A nanobody against ABC-three component system middle component 8

An aspartate sits among leucine, phenylalanine and proline side chains on a helix of ABC-three component system middle component 8, a protein from Eubacteriales. This charged group in largely nonpolar surroundings lay at the heart of the site modelled for a nanobody binder. All structures and changes in binding described here were computed, and none was measured at the bench.

Target sequence: MIKPTKFLNLNTCILKISSEILSILIEEKSITFSDLQSKLLKDSNEDYEYNFLPSIDFLFLLGKIKYSPKTDILELIQ

Starting nanobody: QVQLVETGGGLVQPGGSLRLSCTASGFTDDPLLMTWYRQAPGKQRELVAVIRVSDDKTNYTDSVRGRFTISRDNTKNMVYLQMNSLKPEDTAVYYCNVSRSNSWGQGTQVTVSS

In silico complex, binder last:
């Protein structure tokens, strides 16, 4: 029996993880990259570990977030 | 497996320019995004520029906007970073990456100093 998780599209994973990142940022306004990564990866899901950075890149492309390397802070734009 | 080779780094004076190149190969699927990151010694790796493969939409971190330009050549599986008006704070190892890859290349060193 094949489980649905083996059929998961990588683009679908990026969209899902991006939505979760945005939800966290809406609630918290800002968060460190380290804390965000810990919050999302606490259950050690391989799809999340593999797709976390691409999801950040995607949100960055869309102009939804910015990153401050001096403080390690991710913030929503607008 | 994905292989990433960055070239084009070097030593340059402030105000100078460099063009970095990245060859990416070994894909099993076409990438969604291509990115440039940089990392100064002892600091966090940070995203510099991103380009979407399907339509060449781009974005940049604020510290490089207007000075750096990401581009790609679809016919050669290459991504480029044109860096103008270089500043000492741009000194770092620059890495390219493609979406769905956990692999990093060796990077290319950019040093901006008088």
């Amino acid at each position: 029996m094949i489980k649905p998780t083996k059929f998961l599209n990588l683009n679908t994973c990026i969209l899902k993880i991006s939505s979760e990142i945005l939800s966290i940022l809406i609630e918290e306004k800002s968060i460190t990259f380290s804390d965000l990564q810990s919050k999302l990866l606490k259950d050690s899901n391989e799809d999340y570990e593999y797709n976390f950075l691409p999801s950040i890149d995607f949100l960055f492309l869309l102009g939804k977030i910015k990153y401050s390397p001096k403080t390690d802070i991710l913030e929503l734009i607008q | 497996q994905v292989q990433l080779v960055e070239t084009g780094g070097g030593l340059v004076q402030p105000g100078g320019s460099l063009r970095l190149s990245c060859t990416a190969s070994g894909f099993t699927d076409d990438p969604l995004l291509m990115t440039w990151y940089r990392q100064a010694p002892g600091k966090q790796r940070e995203l510099v520029a991103v380009i979407r493969v399907s339509d060449d939409k781009t974005n940049y971190t604020d510290s490089v906007r207007g000075r750096f330009t990401i581009s790609r050549d679809n016919t050669k599986n290459m991504v480029y970073l044109q860096m103008n008006s270089l500043k000492p704070e741009d000194t770092a190892v620059y890495y390219c990456n493609v979406s769905r890859s956990n692999s990093w290349g060796q990077g290319t060193q950019v040093t901006v100093s008088s």

Residues are numbered sequentially along each chain, without an antibody numbering scheme. In the starting model, the binder's framework residue Tyr37 formed a hydrogen bond to the aspartate, target Asp57. CDR2 covered target Phe60 and Leu61, while CDR3 met target Tyr50. Each mutant of the nanobody was built on, and compared with, the best design up to that point, called the baseline.

The replacement p.Arg52Gln altered a CDR2 arginine that rested against target Leu61. Predicted affinity was far lower. The mutant could not be placed reliably on the target, so its contacts were unknown, but glutamine may have lacked the necessary reach or positive charge.

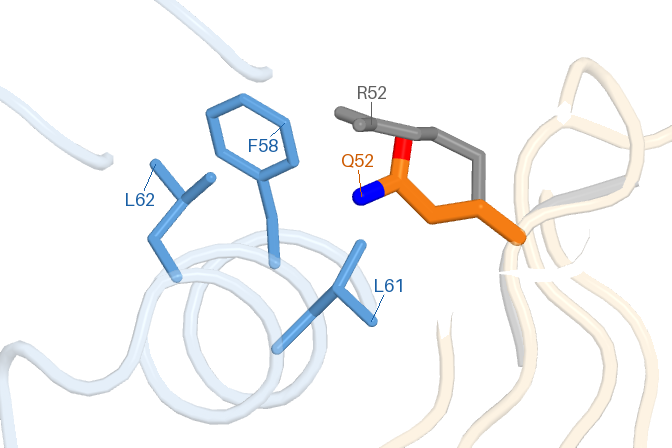
The p.Arg52Gln mutant is laid onto the baseline pose, with the old side chain in gray, the new one in orange and target Phe58, Leu61 and Leu62 in blue. These views use one predicted model apiece and draw its polar contacts as dashes; only those that persist from model to model count as bonds in the text.

In CDR3, p.Arg100Ile replaced a residue that lay against target Leu10 and hydrogen-bonded through its backbone to target Tyr50. This was predicted to diminish binding. No dependable pose emerged; possibly the β-branched isoleucine restricted the shape of the loop.

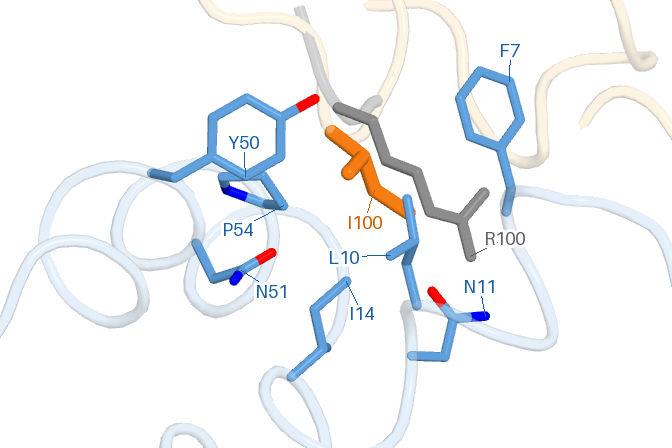
The p.Arg100Ile site is shown with target residues including Leu10, Tyr50 and Pro54.

Binder Leu32, in CDR1, only grazed target Asn11 and Ile14, and p.Leu32Ala trimmed it to a methyl group. The modelled interface deteriorated, and the binder's position became uncertain. The leucine's faint contacts did not readily explain the loss.

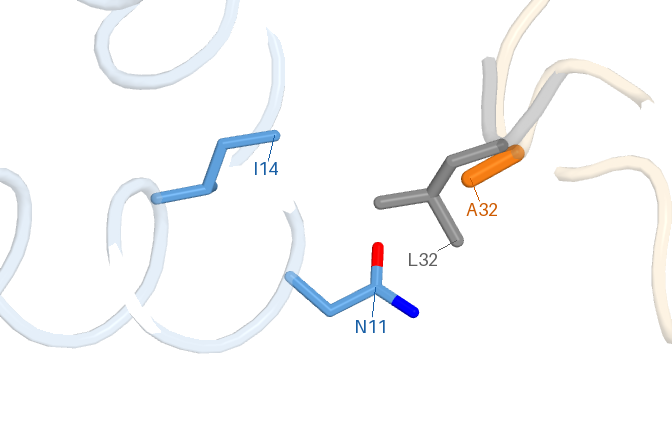
The p.Leu32Ala mutant is overlaid on the baseline pose beside target Asn11 and Ile14.

With p.Arg52Val, a short, branched hydrocarbon took the place of the arginine on target Leu61. The replacement was predicted to destabilize the complex severely, and it left no trustworthy pose. Nonpolar character alone was apparently insufficient here, even opposite a leucine.

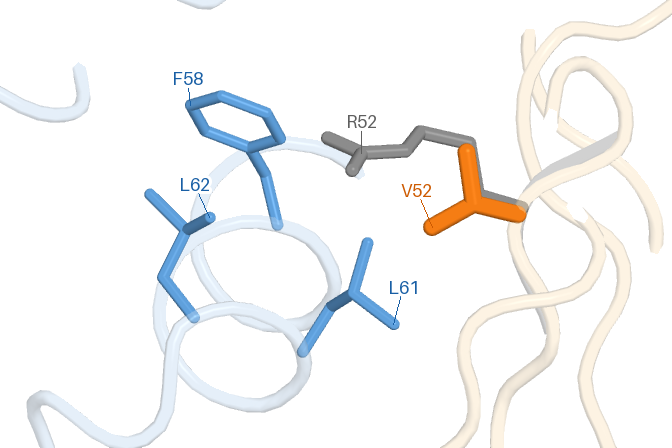
The p.Arg52Val mutant is laid onto the baseline pose near target Phe58, Leu61 and Leu62.

The CDR1 replacement p.Leu33Asp changed a leucine lying across target Asp57 and Phe58. Predicted affinity fell steeply. The new contacts could not be established, but a carboxylate here would probably face repulsion from target Asp57 and offer little to the neighbouring aromatic ring.

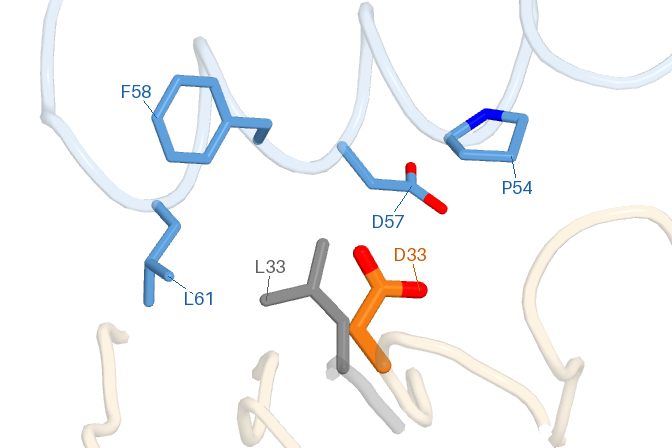
The p.Leu33Asp site is shown with target Pro54, Asp57, Phe58 and Leu61.

The mutant p.Asp29Gln/p.Leu32Asp/p.Arg100Gly altered CDR1 and CDR3 together. Binder Asp29 had no persistent partner, Leu32 skimmed target Asn11 and Ile14, and Arg100 engaged target Leu10 and Tyr50. The combination was predicted to boost binding and became the baseline. Binder Gln29 now brushed target Leu10, Asp32 settled against that same leucine, and Gly100 lightly met target Tyr50 and Pro54. Nearby, binder Ser99 gained contact with target Pro54, and binder Asn102 formed a hydrogen bond to target Tyr50. Glycine may have let CDR3 fit more closely, although this mutant could not apportion credit among the replacements.

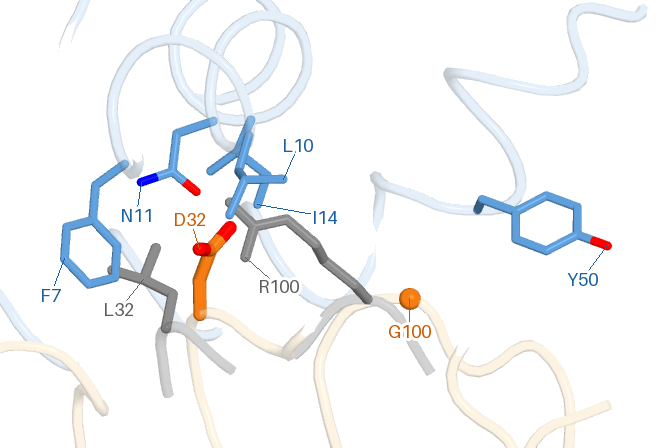
The replacements p.Leu32Asp/p.Arg100Gly are shown with target Phe7, Leu10, Asn11, Ile14 and Tyr50.

In CDR2, p.Lys57Thr shortened a side chain that leaned on target Leu61. The modelled interface improved, and the threonine was carried forward. It scarcely reached Leu61, while binder Gln44 in the framework gained a backbone-to-backbone hydrogen bond with target Pro69. A small shift in the seating of the nanobody may have been responsible, since the local contact did not account for the gain.

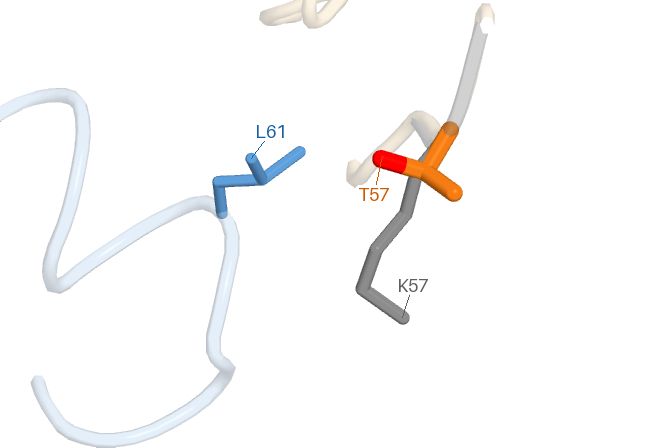
The p.Lys57Thr site is shown beside target Leu61.

Binder Val50, also in CDR2, sat against target Phe60 and Leu61 before p.Val50Trp enlarged it. Predicted affinity was much lower, and no convincing arrangement of the partners was found. The indole ring was probably too large for the space that valine filled.

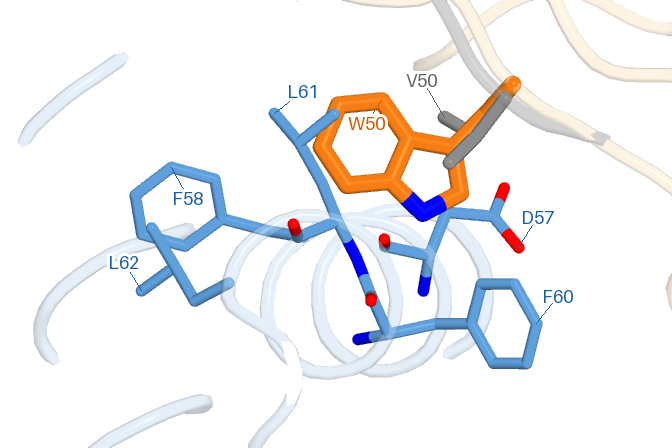
The p.Val50Trp mutant is overlaid on the baseline pose among target residues including Asp57, Phe60 and Leu61.

The replacement p.Thr35Asn changed a CDR1 threonine in contact with target Asp57. It was predicted to diminish binding greatly. Without a reliable pose the cause remained uncertain, though the larger, planar amide may have fitted poorly beside the aspartate.

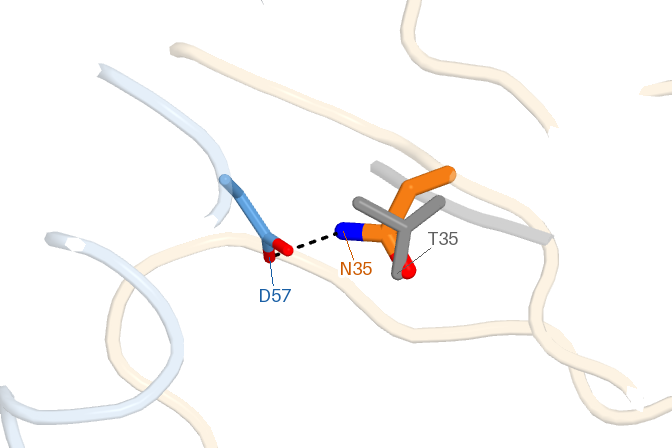
The p.Thr35Asn site is shown beside target Asp57.

In CDR3, p.Asn102Leu exchanged the amide lying against target Tyr50 for a hydrocarbon of similar size. This was predicted to stabilize the complex, and the mutant became the baseline. Leucine kept the contact with Tyr50, and binder Asp32 came to rest against target Ile14. A nonpolar surface probably suited the tyrosine ring well enough to outweigh any hydrogen bonding by the amide.

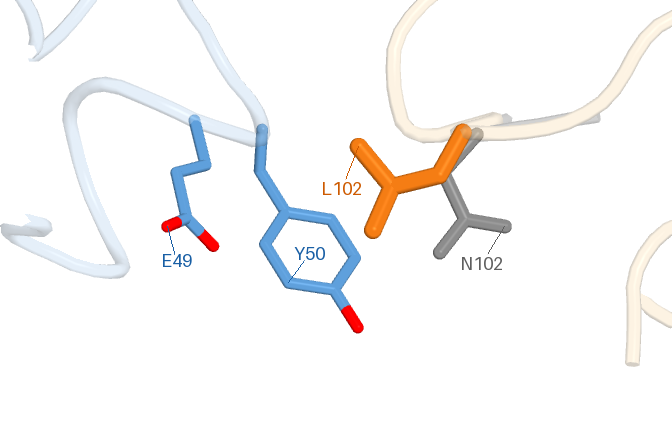
The p.Asn102Leu site is shown with target Glu49 and Tyr50.

Next, p.Leu102Tyr put an aromatic ring in place of that leucine on target Tyr50. Predicted affinity was lower. The new ring still met Tyr50, but binder Asp32 traded its contact with target Ile14 for a hydrogen bond to the backbone of target Asn11, and binder Lys43 parted from target Pro69. The extra bulk may have nudged the whole binder aside.

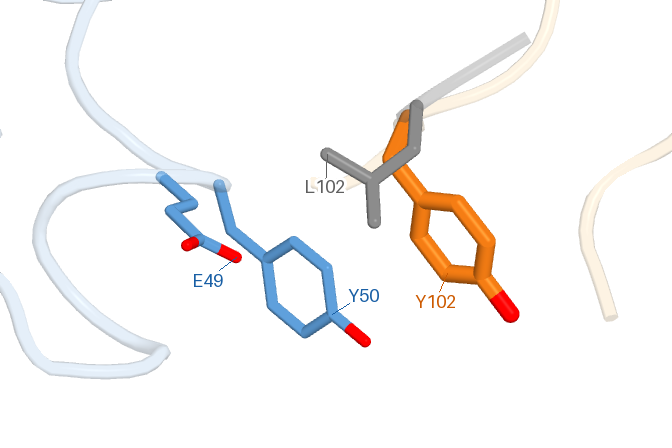
The p.Leu102Tyr site is shown with target Glu49 and Tyr50.

The replacement p.Leu102Ala cut back the same leucine opposite target Tyr50. The modelled interface deteriorated. Alanine retained the contact, and binder Asp32 again bonded to the backbone of target Asn11, but a methyl group presumably buried less of the tyrosine ring than leucine had.

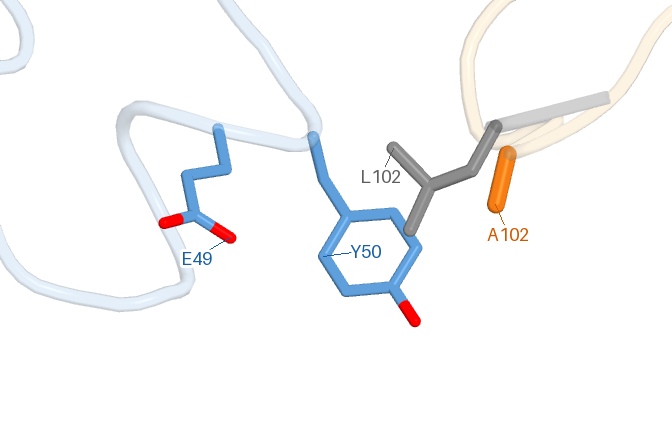
The p.Leu102Ala site is shown with target Glu49 and Tyr50.

With p.Asp32Leu, the CDR1 aspartate adjoining target Ile14 reverted to the original leucine. The reversion was predicted to destabilize the complex strongly, and the pose was no longer well defined. Because nothing else changed, this implicated Asp32 itself as important in the current baseline, although its contact with an isoleucine did not reveal why.

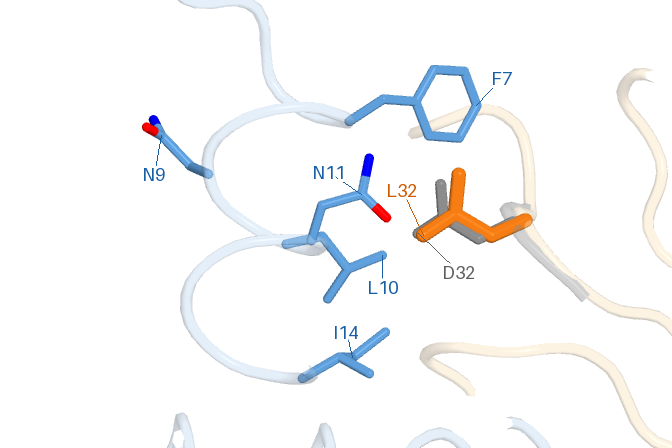
The p.Asp32Leu site is shown with target Phe7, Asn9, Leu10, Asn11 and Ile14.

In CDR2, p.Arg52Lys substituted lysine for the arginine on target Leu61. Predicted affinity was essentially unchanged, and the baseline kept arginine. Lysine preserved the Leu61 contact. Taken with the glutamine and valine mutants, this suggested a need for a long aliphatic stem, a positive tip, or both.

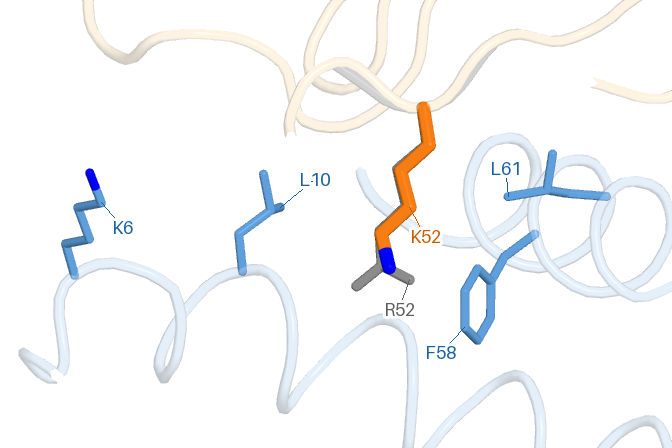
The p.Arg52Lys site is shown with target Lys6, Leu10, Phe58 and Leu61.

The mutant p.Asp32Tyr placed a ring where aspartate had met target Ile14. The modelled interface deteriorated sharply. The tyrosine lay against target Phe58 instead, binder Thr35 gained a hydrogen bond to target Asp57, and binder Thr57 closed on target Leu61. However, binder Leu33, Gln44 and Thr61 lost their packing against target Pro54, Pro69 and Phe60, respectively. Accommodating the ring seemed to disturb the fit across the site.

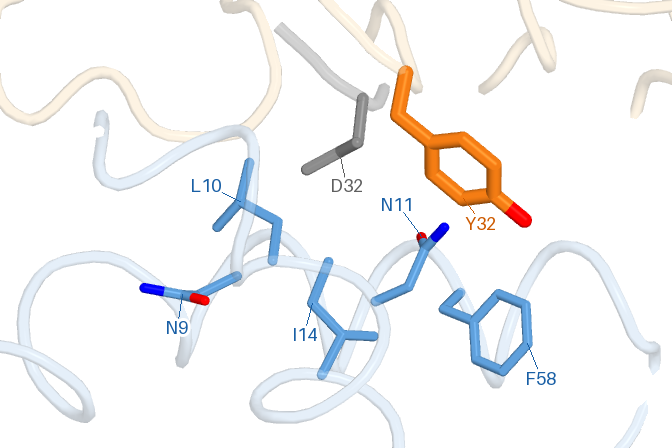
The p.Asp32Tyr site is shown with target Asn9, Leu10, Asn11, Ile14 and Phe58.

The combination p.Leu33Tyr/p.Thr35Ile/p.Asn97Ile changed residues facing the central helix. Binder Leu33 had covered target Pro54, Asp57 and Phe58, Thr35 had adjoined target Asp57, and Asn97 in CDR3 had just reached target Leu53. Predicted affinity was far lower, with no credible pose. Crowding around the target aspartate was a plausible cause, but no single replacement could be blamed.

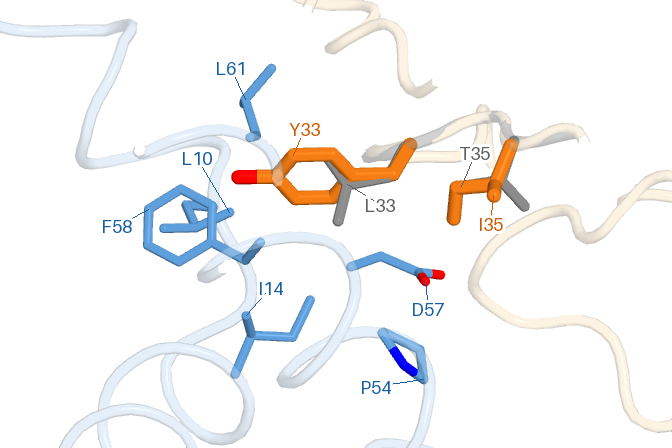
The replacements p.Leu33Tyr/p.Thr35Ile are laid onto the baseline pose near target residues including Pro54, Asp57 and Phe58.

The replacement p.Asp32Ser exchanged the carboxylate beside target Ile14 for a hydroxyl. It was predicted to diminish binding substantially. Serine made only glancing contact with target Asn9, Leu10 and Ile14, although binder Thr35 bonded to target Asp57 and binder Thr57 pressed against target Leu61. Polarity alone thus seemed inadequate, and aspartate's charge or particular shape probably mattered.

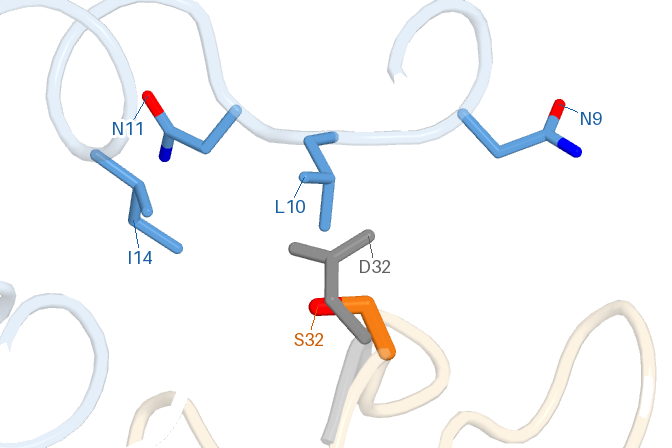
The p.Asp32Ser site is shown with target Asn9, Leu10, Asn11 and Ile14.

In p.Asp32Tyr/p.Ser54Asn/p.Leu102Met, the binder's partners for target Ile14 and Tyr50 changed along with a CDR2 serine that had no lasting contact. Together they were predicted to destabilize the complex greatly, and the binder could not be positioned with confidence. Tyr32 had been very unfavorable alone and may have sufficed; the effects of the other replacements remained unresolved.

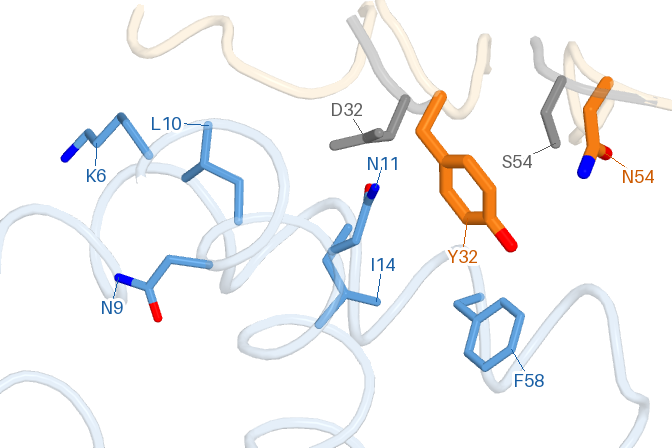
The replacements p.Asp32Tyr/p.Ser54Asn are shown with target residues including Leu10, Ile14 and Phe58.

The best design overall was p.Asp29Gln/p.Leu32Asp/p.Lys57Thr/p.Arg100Gly/p.Asn102Leu. Its predicted affinity was far higher than that of the starting nanobody, and its interface was modelled with confidence.

Final nanobody: QVQLVETGGGLVQPGGSLRLSCTASGFTQDPDLMTWYRQAPGKQRELVAVIRVSDDTTNYTDSVRGRFTISRDNTKNMVYLQMNSLKPEDTAVYYCNVSGSLSWGQGTQVTVSS

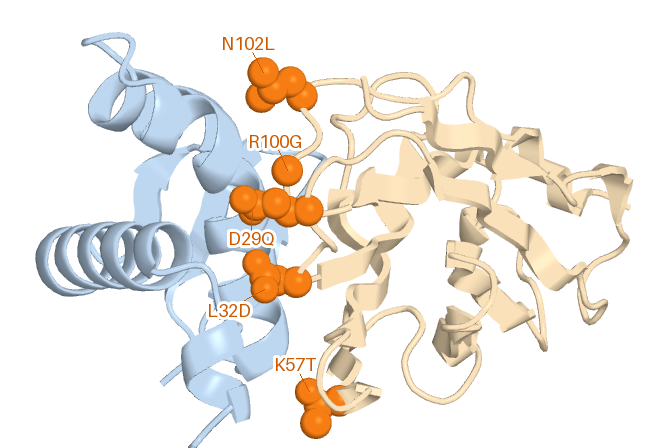
The whole final complex is shown with the target in pale blue, the binder in pale orange and the side chains that differ from the start as orange spheres.

The predictions favored a binder that enclosed target Asp57 closely and covered its nonpolar neighbours. Binder Tyr37 supplied the hydrogen bond, with nonpolar Leu33 and compact Thr35 alongside, while a small hydrophobe at position 50 and a long, basic residue at 52 suited target Leu61. Leucine at binder position 102 served target Tyr50 better than asparagine, alanine or tyrosine. Aspartate was preferred at binder position 32 and threonine over lysine at 57, whereas Gln29 and Gly100 were supported only as part of a combination. Binder Lys43, Gln44 and Glu46 held the region around target Pro69, Leu47, Asn59 and Thr61 met target Phe60, and Trp104 covered target Leu53, although these, like Tyr37, were never varied. On the binder, the predictions argued against an acid at position 33, asparagine at 35, a bulky ring at 50, shorter neutral residues at 52, isoleucine at 100 and giving up the aspartate at 32.